Biochemist: The target is an NAD(P)-binding domain-containing protein from leotiomyceta.

Target sequence: MAKIFLTGASGYIGGEALHAIYNSHPEYNIAALVRDVGKAAQITKAYPNVRTILGDLGDSSLISDEVSKADIVLNLAATSHLGSAQAIQQGLTAGSRKSPGYWLQMSGATLLSCEEIANKRFGEPSDKVFNDFNGIEDIRQWIKKHPSRAVDNAVLNASAKTPGIKTALVVGPVIYGPGRGPVNQRSIQTPELAKTIIRRGKAWQVGKGQSVWDNVHVQDLGDIFLRLVERAAKGDDSKPYWNENGIYFTGTGQLPFSELSSRVAQAANEQGYIKTQEVDALSPEEADKLFPHATFLLATNARCEALRARELLGWSPSQKSLEEEIPETVRSEGTQLVGIPSL

Starting binder sequence: MSLTDLFVEIGDLMDKFGFSFDDYFFNLDDDYDFNLNPDDLNDRMSDIFDEYAGLVDDEALDSVRSQFEEAKTFGDLISFQDDIQELYMKSQ

Structural biologist: Every structure and outcome here comes from computation, not from measurement.

Biochemist: The first step is Tyr24→Trp, in the binder's second helix, where tyrosine rests against the target's Ile188 and Leu297. What is expected?

Structural biologist: Binding is likely comparable to the starting design, which remains the parent sequence. Tryptophan keeps those contacts and reaches the target's Phe291 and His293, while the binder's Phe25 loses some packing. The changes may offset each other.

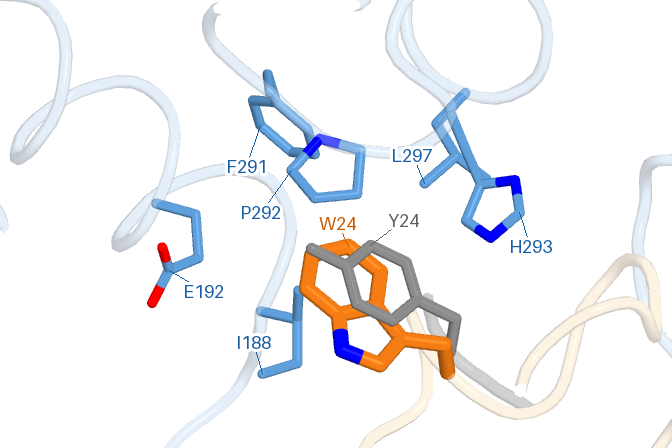
Tyr24→Trp near target Ile188, Phe291, His293 and Leu297, with the old side chain gray, the new one orange and target residues blue. In every panel, a dashed line is a polar contact in that particular model; only those that persist from model to model count as bonds in the text.

Biochemist: Asn27→Leu alters a binder loop residue that hydrogen-bonds to the target's Asn184 and the backbones of Tyr12 and Arg186. Gain, loss or neutral?

Structural biologist: A large predicted loss, and no reliable placement of the binder emerges. Leucine's side chain cannot hydrogen-bond, so a polar anchor is probably gone.

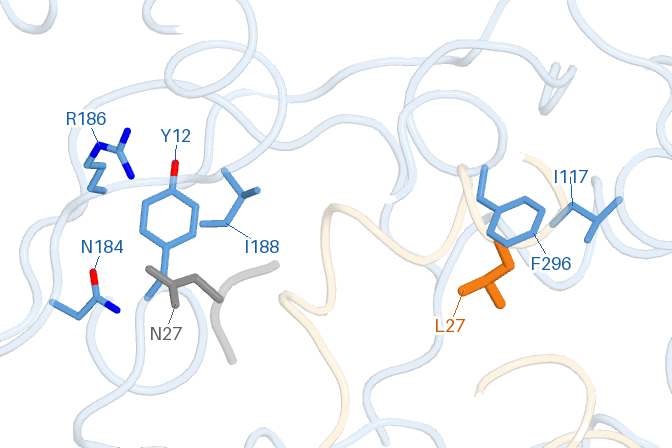
Asn27→Leu, overlaid on the parent's pose, with target Tyr12, Asn184 and Arg186.

Biochemist: Binder Phe26, in the second helix, sits among the target's Ile13, Thr79, Met106, Gly108, Gly172 and Ile175. Might Phe26→Tyr bind more poorly?

Structural biologist: No; predicted binding is similar, and the parent sequence stays. Tyrosine hydrogen-bonds to the target backbone at Ala109, Gly172 and Pro173, perhaps only repaying the cost of taking its hydroxyl out of water.

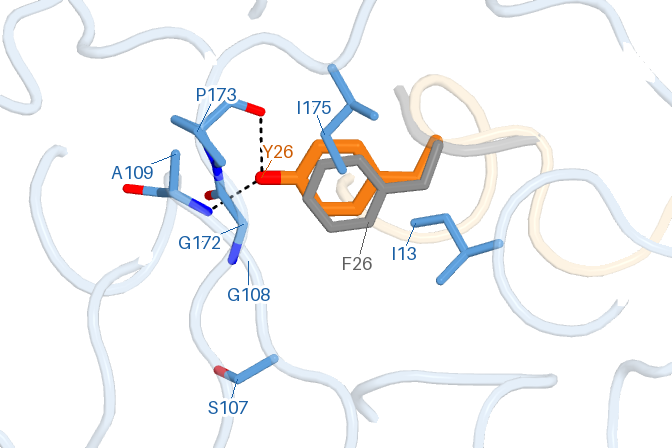
Phe26→Tyr with target Ile13, Ala109, Gly172 and Pro173.

Biochemist: Next door, Phe25→Ala removes a ring touching the target's Thr110, Gln189, Trp213, Phe296 and Leu297. How should it compare?

Structural biologist: Binding is likely improved, and this becomes the parent sequence. Alanine still touches Gln189 and Leu297, and its backbone now hydrogen-bonds to that of target Ile188. The smaller residue may let the helix settle more comfortably.

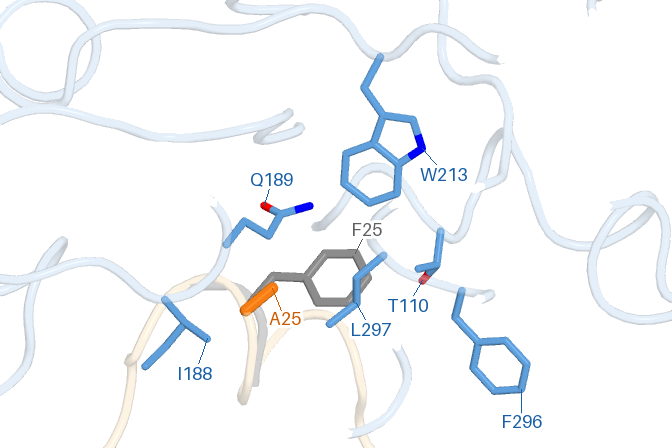
Phe25→Ala with target Ile188, Gln189, Trp213 and Leu297.

Biochemist: Phe74→His, in the binder's fifth helix, replaces a ring lying against target His293. How would you label it?

Structural biologist: Neutral in the prediction, so it is not kept. Histidine only grazes His293, which suggests the original contact contributes little.

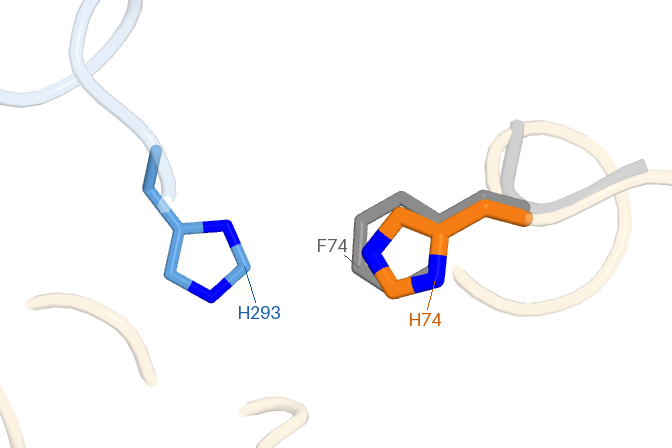
Phe74→His with target His293.

Biochemist: Binder Asp22, in the second helix, hydrogen-bonds to the target's Thr110 and the backbone of Ala109 and Thr110, and forms a salt bridge with Arg149. Could Asp22→Ser weaken binding?

Structural biologist: Yes, much poorer binding is expected. Serine trades that network for a hydrogen bond to target Thr79. Short and uncharged, it presumably cannot satisfy the backbone amides and arginine as a carboxylate does.

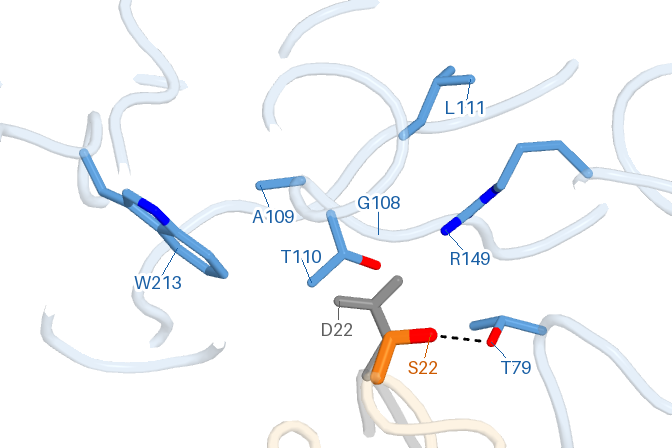
Asp22→Ser with target Thr79, Ala109, Thr110 and Arg149.

Biochemist: Now Asp15→Glu, Phe26→Leu and Tyr88→Phe come together. In the first helix, Asp15 hydrogen-bonds to target Ser80; Phe26 occupies the Met106 pocket; in the fifth helix, Tyr88 touches target Leu82 and Ala150. What is the forecast?

Structural biologist: Binding is likely to be severely impaired. Glutamate keeps Ser80 and adds target His81, leucine loses Thr79 and Gly108, and the new phenylalanine loses Ala150. Binder Asp12 and Gln85 also stop packing against Leu82. Thinner packing may matter, but no single edit can be blamed.

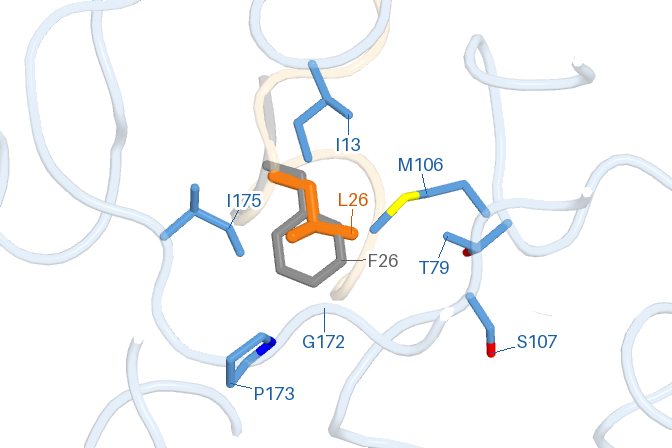
Phe26→Leu with target Ile13, Met106, Gly172 and Ile175.

Biochemist: Met89→Glu changes a fifth-helix residue nestled against the target's Pro147, Ala150 and Asn153. Which label applies?

Structural biologist: A large computed loss. Glutamate keeps Pro147 and Asn153 but loses Ala150, and binder Asp12 loses its hydrogen bond to target His81. A charge probably suits this partly nonpolar patch poorly.

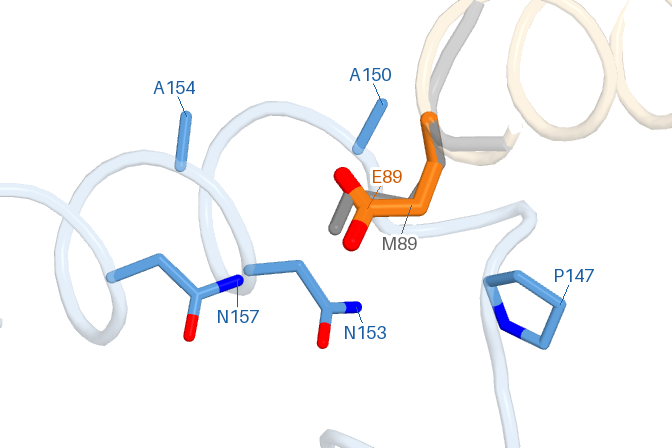
Met89→Glu with target Pro147, Ala150 and Asn153.

Biochemist: Phe26→Tyr returns in the pocket by target Ile13 and Met106, now with Ala25 beside it. Might it bind less well?

Structural biologist: Yes, poorer binding is expected this time. The hydrogen bonds to the target backbone form again, but the ring no longer touches Ile13. The neighbor apparently influences how tyrosine fits, so an edit's effect can depend on its background.

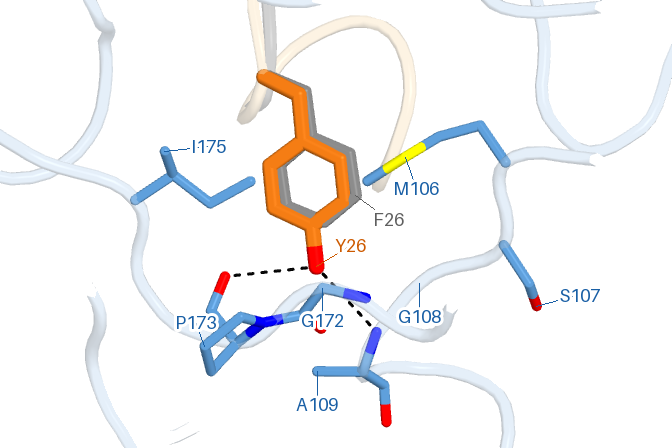
Phe26→Tyr with target Met106, Ala109, Gly172 and Pro173.

Biochemist: Consider Ala25→Ser, Asp31→Glu and Glu86→Pro. Ala25 meets the target's Ile188, Gln189 and Leu297, loop residue Asp31 pairs with target Arg35, and Glu86 touches target Pro147. What do you expect?

Structural biologist: Binding is likely far weaker, with no trustworthy model of the complex. Proline could disrupt the binder's fifth helix, though the edits cannot be separated.

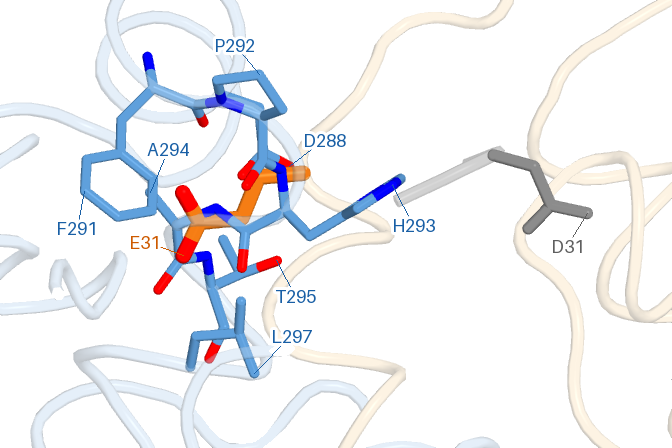
Asp31→Glu, overlaid on the parent's pose, with target Phe291, Pro292 and His293.

Biochemist: Ala25→Arg puts a long, charged side chain where alanine touches target Gln189 and Leu297. Gain, loss or neutral?

Structural biologist: A predicted loss. Arginine reaches target Trp213 and hydrogen-bonds to Gln189 and the backbone of Gly172 and Pro173. However, the backbone bond to Ile188 disappears, and binder Tyr24 leaves target Pro292. The added bulk may nudge the helix out of place.

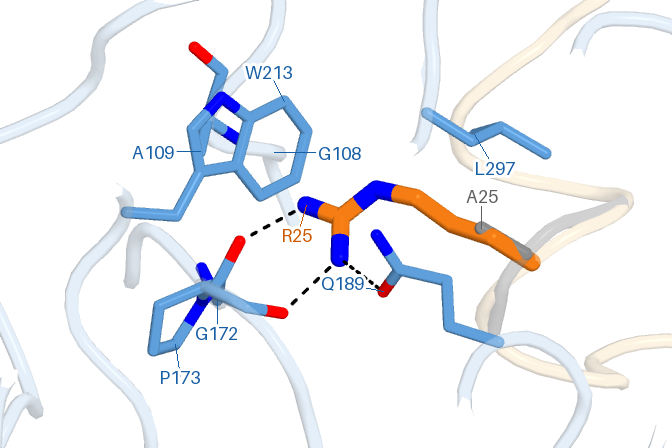
Ala25→Arg with target Gly172, Pro173, Gln189 and Trp213.

Biochemist: Next are Asp22→Glu, Phe26→His and Tyr88→Phe, whose old residues engage the target's Thr110 and Arg149, the Met106 pocket, and Leu82 and Ala150, respectively. Should binding suffer?

Structural biologist: Yes, it is predicted to be poorer. Glutamate preserves the aspartate's network, but histidine retains only Ile175, and phenylalanine swaps Ala150 for target Gln86. A polar ring in a greasy pocket is a plausible cause, though it is not tested alone.

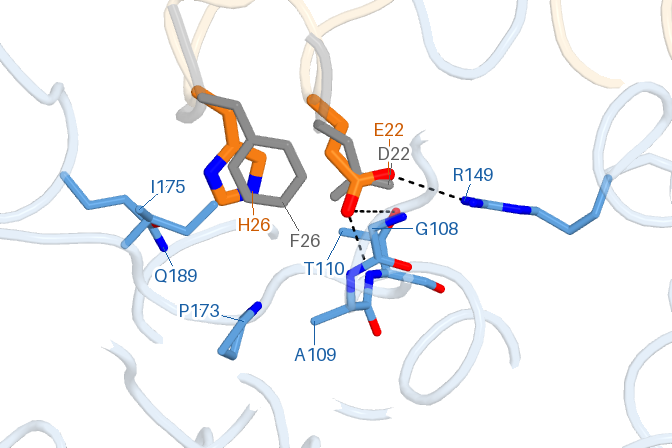
Phe26→His and Asp22→Glu with target Thr110, Arg149 and Ile175.

Biochemist: What is expected from Asp22→Tyr, Ala25→Ile and Glu86→Leu? The old residues contact the target's Thr110 and Arg149, Ile188 and Gln189, and Pro147, respectively.

Structural biologist: Binding is likely to be greatly impaired. Tyrosine merely leans on target Thr79, isoleucine loses the backbone bond to Ile188, and leucine adds target Ser148. Losing the carboxylate at binder position 22 could be enough, judging from serine, but the others may contribute.

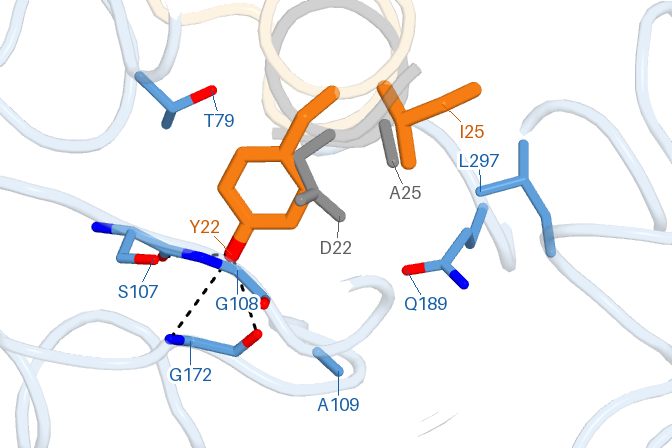
Asp22→Tyr and Ala25→Ile with target Thr79, Gln189 and Leu297.

Biochemist: Asp31→Tyr replaces a binder loop residue that forms a salt bridge with target Arg35. What is the label?

Structural biologist: A loss, by the prediction. Tyrosine lies against target Leu57 instead, while binder Asn27 loses its backbone bond to target Tyr12 and binder Leu28 leaves target Ile13. The charge pair may help hold the whole loop in position.

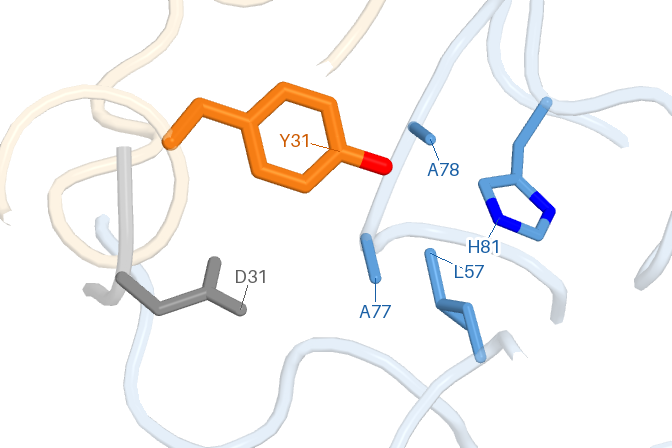
Asp31→Tyr, with the parent overlaid on the new pose, near target Leu57, Ala77 and Ala78.

Biochemist: Ala25→Leu offers a larger nonpolar side chain where alanine meets target Gln189 and Leu297. Might it bind more poorly?

Structural biologist: Yes, weaker binding is expected. Leucine adds target Trp213 but, like arginine, gives up the Ile188 backbone bond and binder Tyr24's contact with target Pro292. Alanine outperforms phenylalanine, arginine and leucine in these models, so small size seems to be what counts.

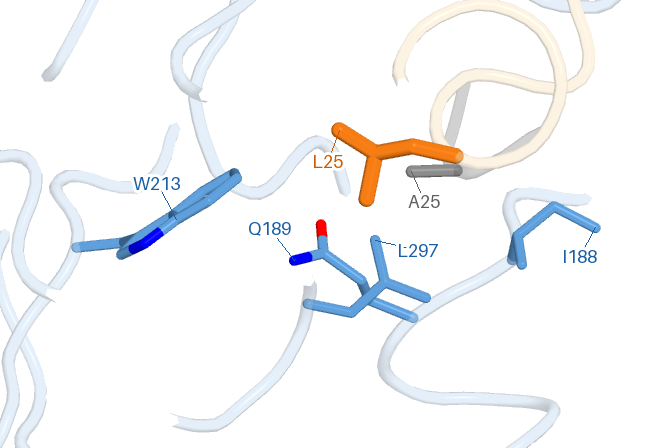
Ala25→Leu with target Ile188, Gln189, Trp213 and Leu297.

Biochemist: Take Phe21→Pro, Phe26→Leu and Asp82→Gln. Phe21 opens the second helix against target His293 and Phe296, Phe26 fills the Met106 pocket, and fifth-helix Asp82 touches target Ser148. How should this compare?

Structural biologist: Binding is likely improved, and all three edits enter the parent sequence. Proline keeps His293 and Phe296, leucine holds Met106, Gly172 and Ile175, and glutamine only brushes Ser148 and Phe296. Proline often suits a helix's first turn and may steady it, but the contacts don't explain the gain or single out an edit. Leucine at 26 is evidently tolerated in this company, despite its earlier showing.

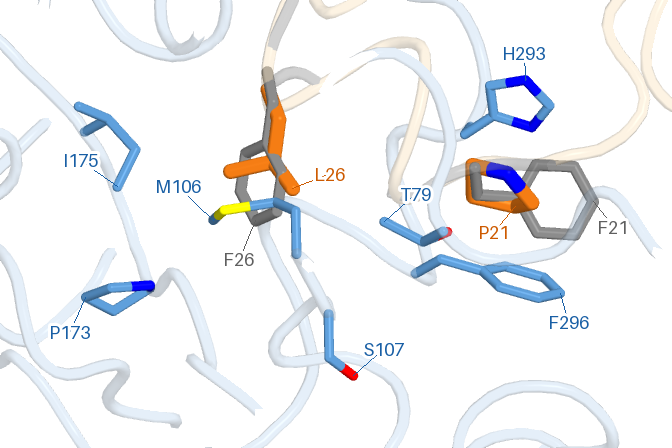
Phe26→Leu and Phe21→Pro with target Met106, Ile175, His293 and Phe296.

Biochemist: Then come Asp15→Val, Ile78→Phe and Gln85→Leu. Asp15 hydrogen-bonds to target Ser80. In the fifth helix, Ile78 touches target His293 and Phe296, while Gln85 bonds to Ser80's backbone and meets target Leu82, Ser148 and Ala150. Gain, loss or neutral?

Structural biologist: A large predicted loss, and the binder shifts position. Valine hardly reaches His293, phenylalanine moves to target Pro292, and leucine finds no lasting partner. The first helix gives up contacts with target His81 and Leu82 and meets Lys289. Removing the hydrogen bonds to Ser80 may release that side, although the edits are not isolated.

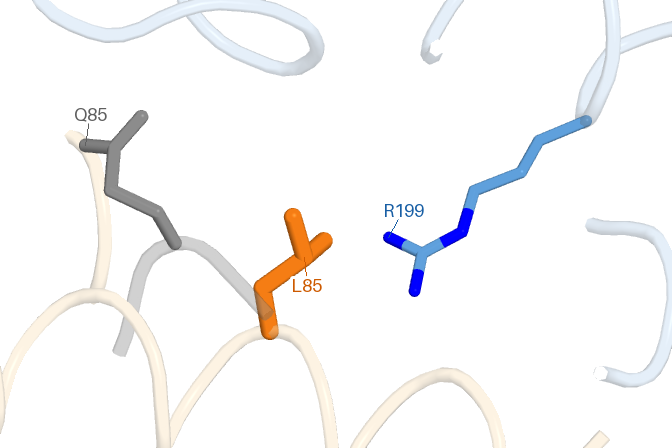
Gln85→Leu, with the parent overlaid on the new pose, near target Arg199.

Biochemist: Which design comes out best overall?

Structural biologist: The one carrying Phe21→Pro, Phe25→Ala, Phe26→Leu and Asp82→Gln. It is predicted to bind far better than the starting design, and its interface is modelled with confidence.

Final sequence: MSLTDLFVEIGDLMDKFGFSPDDYALNLDDDYDFNLNPDDLNDRMSDIFDEYAGLVDDEALDSVRSQFEEAKTFGDLISFQQDIQELYMKSQ

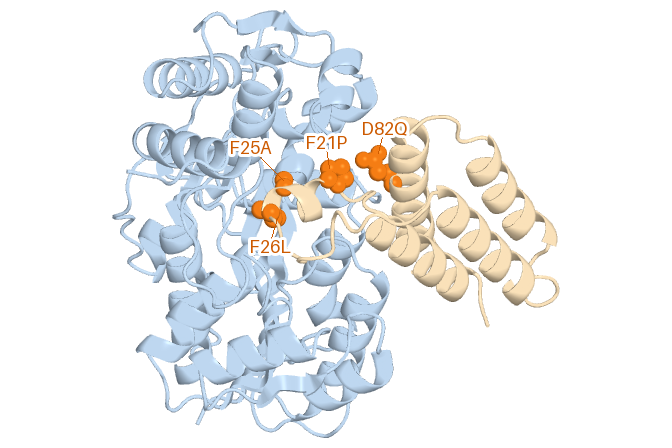
The whole final complex, with the target pale blue, the binder pale orange and side chains that differ from the start as orange spheres.

Biochemist: So what does this target want from a binder?

Structural biologist: The predictions favor polar anchors along the second helix and the following loop: a carboxylate at binder position 22 for target Thr110 and Arg149, asparagine at 27 for Asn184 and the Arg186 backbone, and aspartate at 31 for Arg35. Between them, they favor a small residue at 25 and a nonpolar one at 26, facing target Met106 and Ile175.

Elsewhere, they favor methionine at binder position 89 against target Pro147 and Ala150 and, less certainly, hydrogen-bonding side chains at 15 and 85 near target Ser80. Positions 24 and 74 each tolerate the other ring tried, and proline fits at 21. The models argue against bulk at 25, a negative charge at 89, and trading the polar anchors for nonpolar packing.